A helical minibinder against Fas apoptotic inhibitory molecule b

Let's begin with the surface the binder covers. It is a patch of β-strands and connecting loops on Fas apoptotic inhibitory molecule b, from Bilateria. A phenylalanine, a methionine and an isoleucine lie there among glycines and threonines, with several acidic side chains nearby. Our binder has 68 residues and lays one helix along this patch, while a second helix meets its edge.

The target sequence is: MSGDIVGAWDVSLSDGLYRIEFEHGSTTGKRVIYINGKEVLRRDWMFKLVGKETFPVGCTDAKATITIEAITGFSYEYTLEINGKSLQTFLDNRSKISKTWVMKLDGADYRIVLEKDTMDVWCNGQKLETMGEFTENGSETHFALGDHECYIKATTSGRKRNGIVHSLLVDGIRIEEAIE

The starting binder is: NDEKQAELELLLEIFELQYRKFQRKAQAAMKRGGGSKRAENKYDKKQAKIDKRMRAQVAKIMAKLAAQ

Here is the predicted structure of the unmutated complex.
């Protein structure tokens, strides 16, 4: 079902990573949308060869819109927006309000996301139960991953323009932030 | 000085974020208890504990500033 893929996009959300793939029939108006390889929308024939499709992504409030625009004849341009923003703008805004760590523990992959405005912590699509503690220089948000003791340390940077610094520690070892 | 003021503002911001998270957790627990008198009492206890911890942290910061 992947032979006619005309667009593919990678969307980073707090609950997971999502690859959106789009099929489009240049003369039939067929539209098929896959998220992480699973078909979520199919129109075998469309009267209109251009237009928009809006659909939810993940378990948060994120909604994607694919726009089909004609370039010439039966040649098209395909773009993706999330919550009304271009994908690039959406991802740039997310990097300001969240922080992500990716690591391997005991052979298993973990993706940890901190939402800075709420101090909520996600692990592999699940929001974790955490324990917050005040410290002299900030706070710690504690949680467990199996037998591993983890916390995210929020501290002042010592410089006013650097804001709050967030660091993930797993069994006392600092994990470097992942770029998404 | 301006540097110490900025540090204080960042610390208070961190404390407020954790304080608001404590409040949301306490409110969620109250909703799971269906709004009963027992659930309200548990909420009040949690809120009083959170308020006490927040006031203690703010007092520590203010004492440090006064010593300067």
């Amino acid at each position: 079902m992947s032979g006619d893929i005309v667009g593919a996009w990678d969307v980073s959300l707090s609950d997971g990573l999502y690859r959106i793939e789009f099929e489009h029939g240049s003369t039939t108006g067929k539209r098929v949308i896959y998220i992480n390889g699973k078909e979520v929308l199919r129109r075998d024939w469309m009267f209109k060869l251009v237009g928009k499709e809006t659909f939810p992504v993940g378990c948060t409030d994120a909604k994607a819109t694919i726009t089909i625009e004609a370039i010439t004849g039966f040649s098209y341009e395909y773009t993706l927006e999330i919550n009304g923003k271009s994908l690039q703008t959406f991802l740039d805004n997310r990097s300001k309000i969240s922080k992500t760590w990716v690591m391997k523990l005991d052979g298993a992959d973990y993706r940890i996301v901190l939402e800075k405005d709420t101090m909520d912590v996600w692990c592999n699509g699940q929001k974790l139960e955490t324990m917050g503690e005040f410290t002299e220089n900030g706070s710690e948000t504690h949680f467990a991953l199996g037998d591993h003791e983890c916390y995210i340390k929020a501290t002042t940077s010592g410089r006013k323009r650097n804001g709050i610094v967030h660091s993930l520690l797993v069994d006392g070892i600092r994990i470097e932030e992942a770029i998404e | 000085n301006d540097e110490k003021q900025a540090e204080l503002e960042l610390l208070l911001e961190i404390f407020e974020l954790q304080y608001r998270k404590f409040q949301r957790k306490a409110q969620a627990a109250m909703k799971r208890g269906g709004g009963s008198k027992r659930a309200e009492n548990k909420y009040d206890k949690k809120q009083a504990k959170i308020d006490k911890r927040m006031r203690a942290q703010v007092a520590k910061i203010m004492a440090k500033l006064a010593a300067q």

Every structure and every effect on binding described here comes from computation rather than measurement. In each round, a script makes substitutions in the best design so far, which we call the baseline, and the variant is compared with it.

We start with E3H, which is predicted to be neutral. Near the beginning of the binder's first helix, glutamate and histidine alike only graze the target's Gly158, so there is little interaction to gain or lose. The baseline stays.

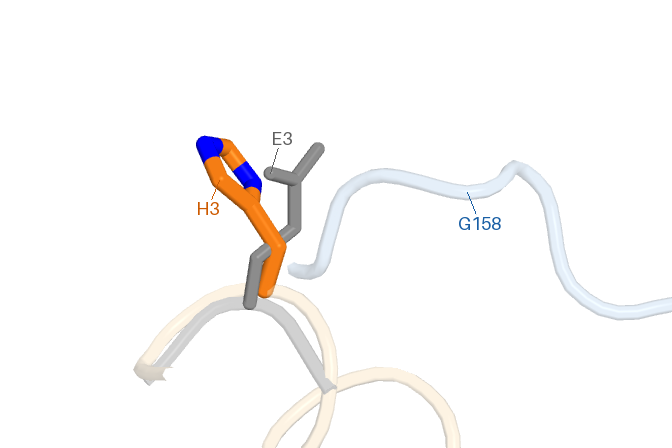
E3H beside target Gly158, with the old side chain in gray, the new one in orange and the target in blue. Each close-up shows one of several predicted models, with close polar atoms joined by dashes; the text counts only contacts that most of the models share.

Round two, E3L/I14W, is predicted to destabilize the complex severely, and no reliable pose emerges. In the baseline, the binder's Ile14 nestles against target Gly138, Ser139, Ala154, Thr155 and Ile164. Tryptophan is probably too bulky for that space. Position 3 is peripheral and so the less likely cause, but the substitutions are not separated, and we keep neither.

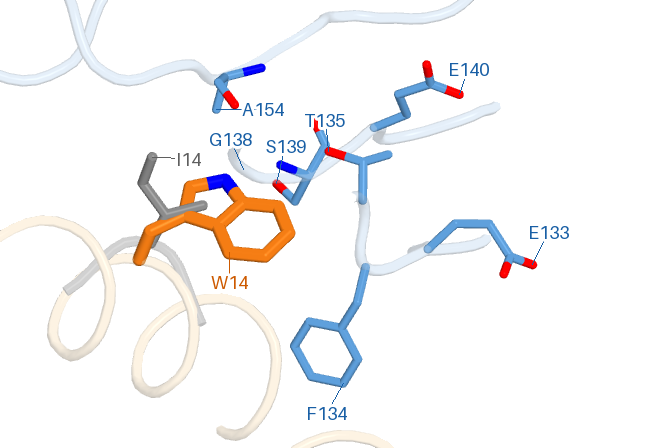
I14W laid onto the baseline pose, among target residues including Phe134, Gly138, Ser139 and Ala154.

With E13F/R24H, predicted binding is weaker. Phenylalanine at 13 rests on the target's Ile164, as glutamate did. Histidine at 24 gives up arginine's packing on target Thr118 and its hydrogen bond to that backbone, perhaps for lack of reach. The binder's Lys21 also loses hydrogen bonds to target Met119 and Thr130. We cannot apportion the cost, and the pair is dropped.

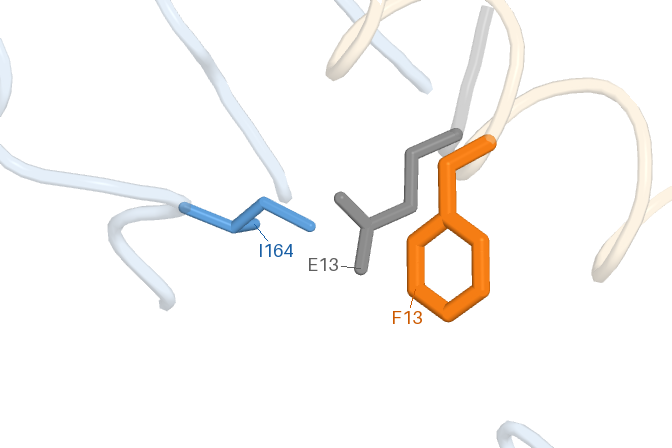
E13F next to the target's Ile164.

Next is K25E, which leaves predicted binding about the same. The binder's lysine donated a hydrogen bond to the backbone of target Thr130, which glutamate only brushes. Lys21 again loses those hydrogen bonds, while the binder's Arg24 gains a salt bridge to target Asp120. These changes may offset one another, and we stay with lysine.

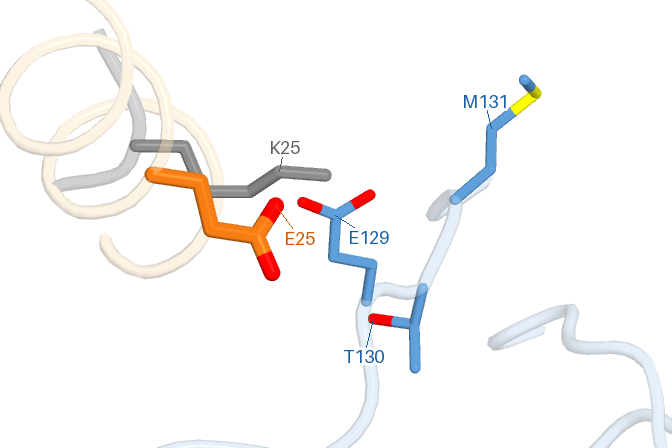
K25E near target Glu129, Thr130 and Met131.

F22L/K42R is predicted to improve binding. Leucine at 22 covers target Gly132 and Phe134, as phenylalanine did, and the binder's Gln18 now packs on Gly132 too, although Lys21 sheds the same hydrogen bonds. The smaller side chain may let the helix settle more comfortably. Position 42, in the second helix, makes no lasting target contact with either side chain, yet we cannot exclude a contribution. Both substitutions enter the baseline.

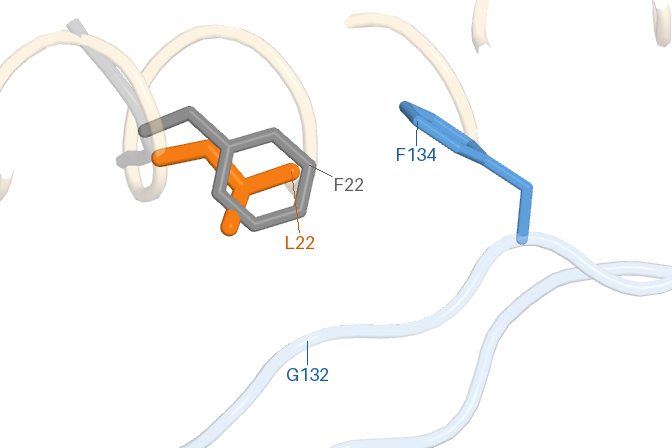
F22L against target Gly132 and Phe134.

Now take L17R, which is predicted to impair binding. The binder's leucine lay against target Asp117 and Met119, and arginine keeps both contacts while extending to Lys116. A plausible reading is that a positive charge sits poorly beside methionine and close to a lysine. Leucine stays.

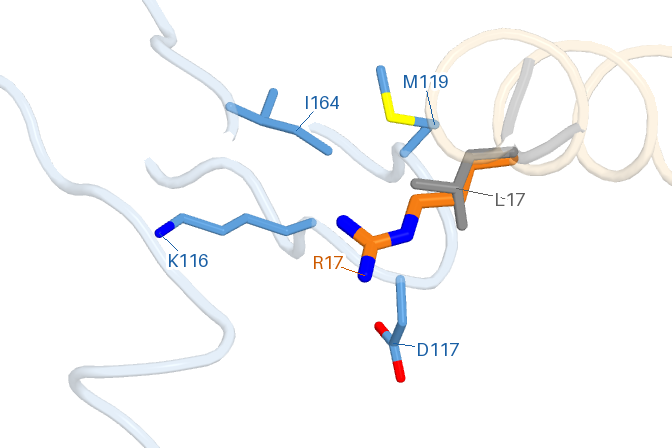
L17R among target Lys116, Asp117, Met119 and Ile164.

For E9S/F15V, the predicted effect is neutral. Serine at 9 loses a glancing contact with target Lys160, and valine at 15 holds Phe134 but no longer reaches Gly138. Elsewhere, the binder's Glu7 lets go of target Thr156, while its Arg24 pairs with Asp120 and its Lys64 hydrogen-bonds to Asn137. The exchanges appear to balance, and the baseline is unchanged.

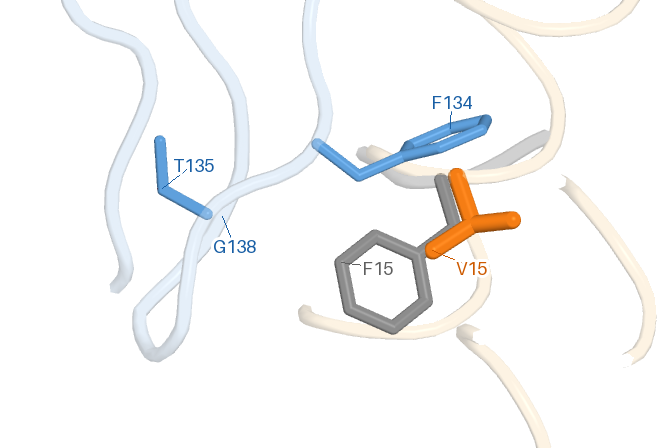
F15V beside target Phe134, Thr135 and Gly138.

Round eight, A6K/L17R, is expected to reduce affinity. The binder's Ala6 packed on target Lys160, whereas lysine finds no steady partner, possibly because like charges repel. Arginine at 17 touches target Lys116 and Met119 but leaves Asp117. Since L17R is unfavorable alone, we cannot tell whether A6K adds to the penalty. Neither is retained.

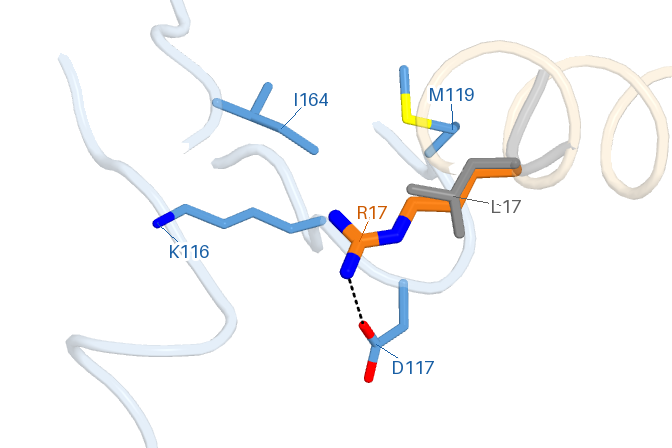
L17R, from the A6K/L17R variant, with target Lys116, Asp117, Met119 and Ile164.

K25H is predicted to be deleterious. In the current baseline, the binder's Lys25 forms a salt bridge with target Glu129 as well as its bond to the Thr130 backbone. Histidine manages only a hydrogen bond to Glu129. The binder's Lys21 recovers its hydrogen bonds but cedes the salt bridge with target Asp120 to Arg24. Lost charge pairing may matter, but glutamate was tolerated here in the earlier baseline, so the explanation is incomplete. We keep lysine.

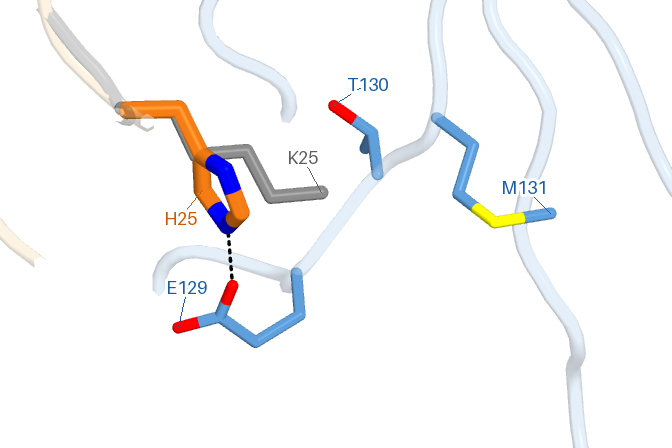
K25H facing target Glu129, Thr130 and Met131.

With Q18Y, predicted binding is much weaker, and the model finds no trustworthy pose. The binder's Gln18 packs on target Gly132, Phe134 and Ser139, and hydrogen-bonds to the serine and to Thr141. Its amide can both donate and accept hydrogen bonds, and a large, rigid tyrosine probably cannot reproduce that fit. Glutamine remains.

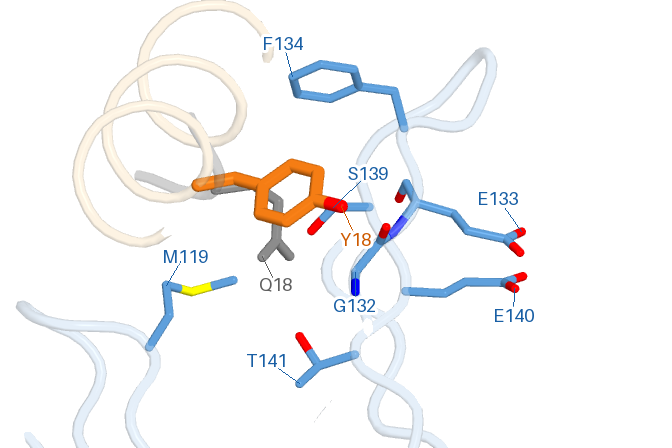
Q18Y among target residues including Gly132, Phe134, Ser139 and Thr141.

R53S, in the second helix, is predicted to stabilize the complex. Arginine packed on target Phe134 and hydrogen-bonded to the backbone of Gly132, while serine hardly reaches the ring. However, the binder's Gln57 gains a hydrogen bond to the backbone of target Glu136. Removing bulk may let this helix sit better against the neighboring loop. Ser53 joins the baseline.

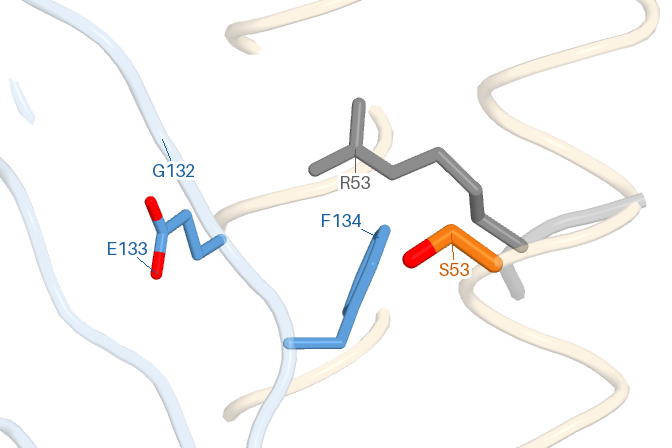
R53S near target Gly132, Glu133 and Phe134.

Then comes L17R/R24N, which is predicted to impair binding. Arginine at 17 again trades target Asp117 for Lys116 while staying on Met119, and the short asparagine at 24 loses hold of Thr118. The binder's Leu10 gains contact with target Ile164, evidently without making up the difference. L17R could account for the result by itself, so the cost of R24N remains open. Both are discarded.

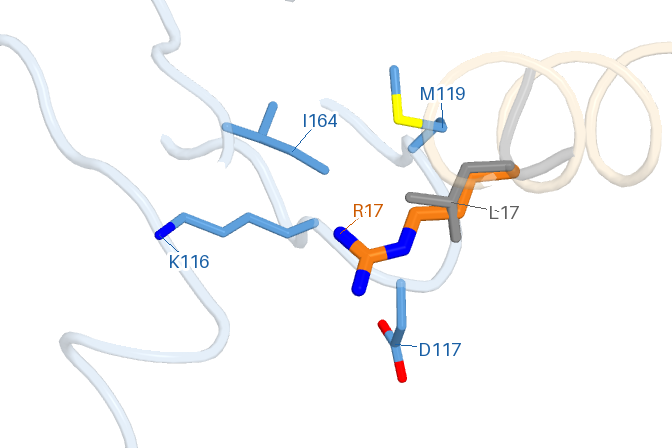
L17R, from the L17R/R24N variant, beside target Lys116, Asp117, Met119 and Ile164.

L10F/Q57F is expected to reduce affinity sharply. Leucine at 10 rested on target Gly163, whereas phenylalanine spreads over Gly138, Ala154, Thr155, Thr156 and Ile164, much of it ground used by the binder's Ile14. Phenylalanine at 57 keeps target Phe134 but loses Thr135 and the hydrogen bond to Glu136. The first helix also shifts its contacts, gaining at target Met119 and Thr130 while its Glu7 leaves Thr156 and its Leu11 leaves Asn137. Crowding, the missing hydrogen bond or both could be responsible, and we keep neither substitution.

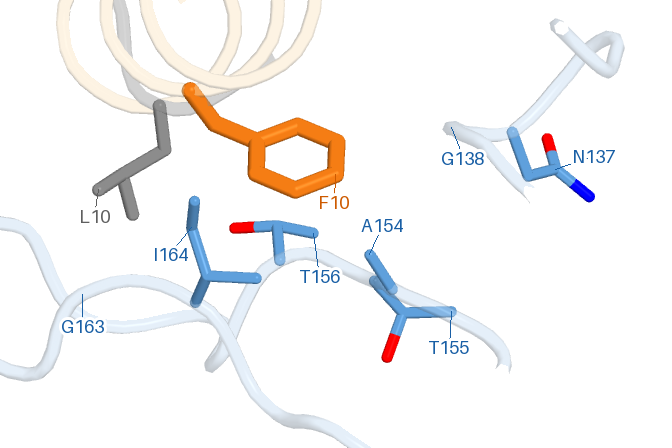
L10F with target Gly138, Ala154, Thr155, Thr156, Gly163 and Ile164.

S53L is predicted to destabilize the complex. Leucine restores the packing on target Phe134 that serine barely offers, but the binder's Tyr19 loses contact with that ring, and its Gln57 loses the bond to target Glu136. Notice that arginine and leucine both press on Phe134 and both fare worse than serine, which suggests that this position is better left small. Serine stays.

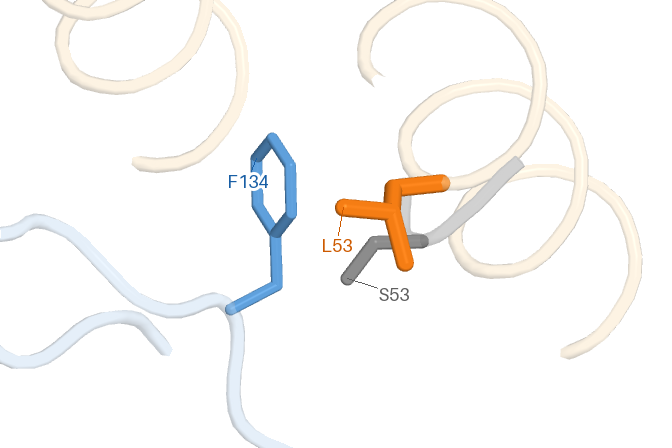
S53L against the target's Phe134.

K64R is predicted to be beneficial. The binder's lysine formed a salt bridge with target Glu136, yet arginine scarcely touches it. Instead, the binder's Ile61 comes to rest on Glu136, and its Leu10 replaces Glu7 against target Thr156. The gain may come from this repacking, since arginine's own contacts do not explain it. Arg64 is carried forward.

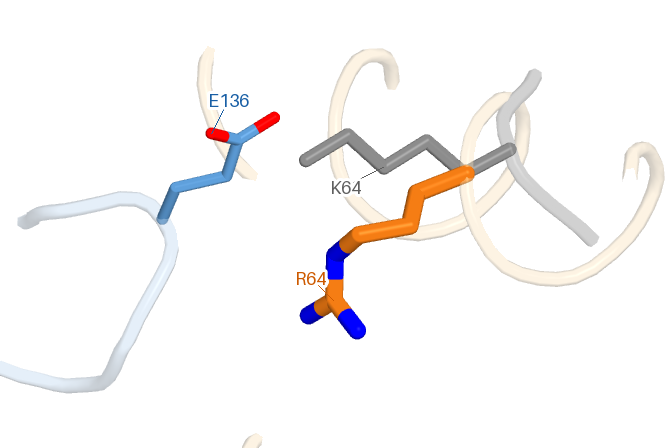
K64R near the target's Glu136.

With E7G, predicted binding is weaker. The binder's glutamate was by now only skimming target Thr156, and glycine skims Thr156 and Gly158. At the other end, the binder's Arg64 gains packing on target Glu136 while its Lys60 and Ile61 lose theirs. Glycine tends to loosen helices, so the cost may be indirect. We keep glutamate.

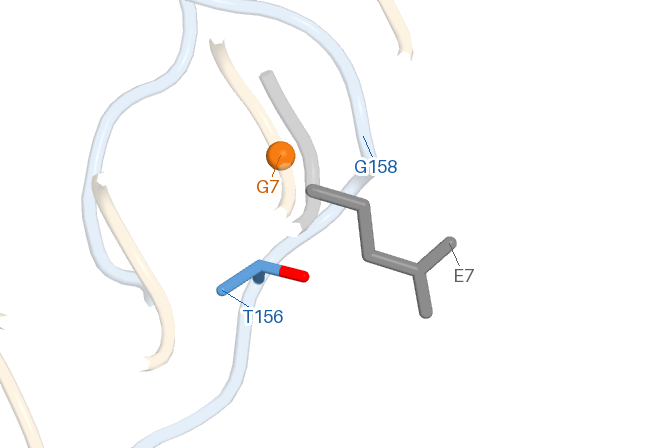
E7G beside target Thr156 and Gly158.

That leaves F22L/K42R/R53S/K64R as the best design overall, with a confidently modelled interface and predicted binding much stronger than at the start.

Its sequence is: NDEKQAELELLLEIFELQYRKLQRKAQAAMKRGGGSKRAENRYDKKQAKIDKSMRAQVAKIMARLAAQ

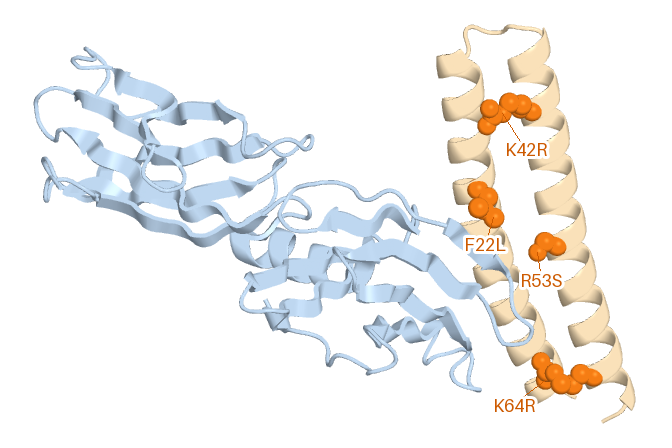
The final complex, with the target in pale blue, the binder in pale orange and side chains that differ from the start as orange spheres.

So what does this target want? The predictions favor a first helix with moderately sized aliphatic side chains: Leu10 and Ile14 toward the target's Thr156 and Ile164, Leu17 on its Met119, and Leu22 on its Gly132 and Phe134. Among them, the binder's Gln18 supplies an amide for target Ser139 and Thr141. The long, basic Lys21, Arg24 and Lys25 reach the target's Asp120, Thr118 and Glu129, although the evidence that each is needed is mixed or indirect.

On the second helix, the predictions favor a small residue at 53 and arginine over lysine at 64, with Ile50, Met54 and Gln57 around the target's Phe134 and Gln57 bonded to its Glu136 backbone. They argue against tyrosine at 18, arginine at 17, histidine at 25, glycine at 7 and bulk at 53. Aromatic rings at 10, 14 and 57 also deserve caution, though each was tried only alongside another substitution. On this surface, a comfortable fit appears to count for more than added contact.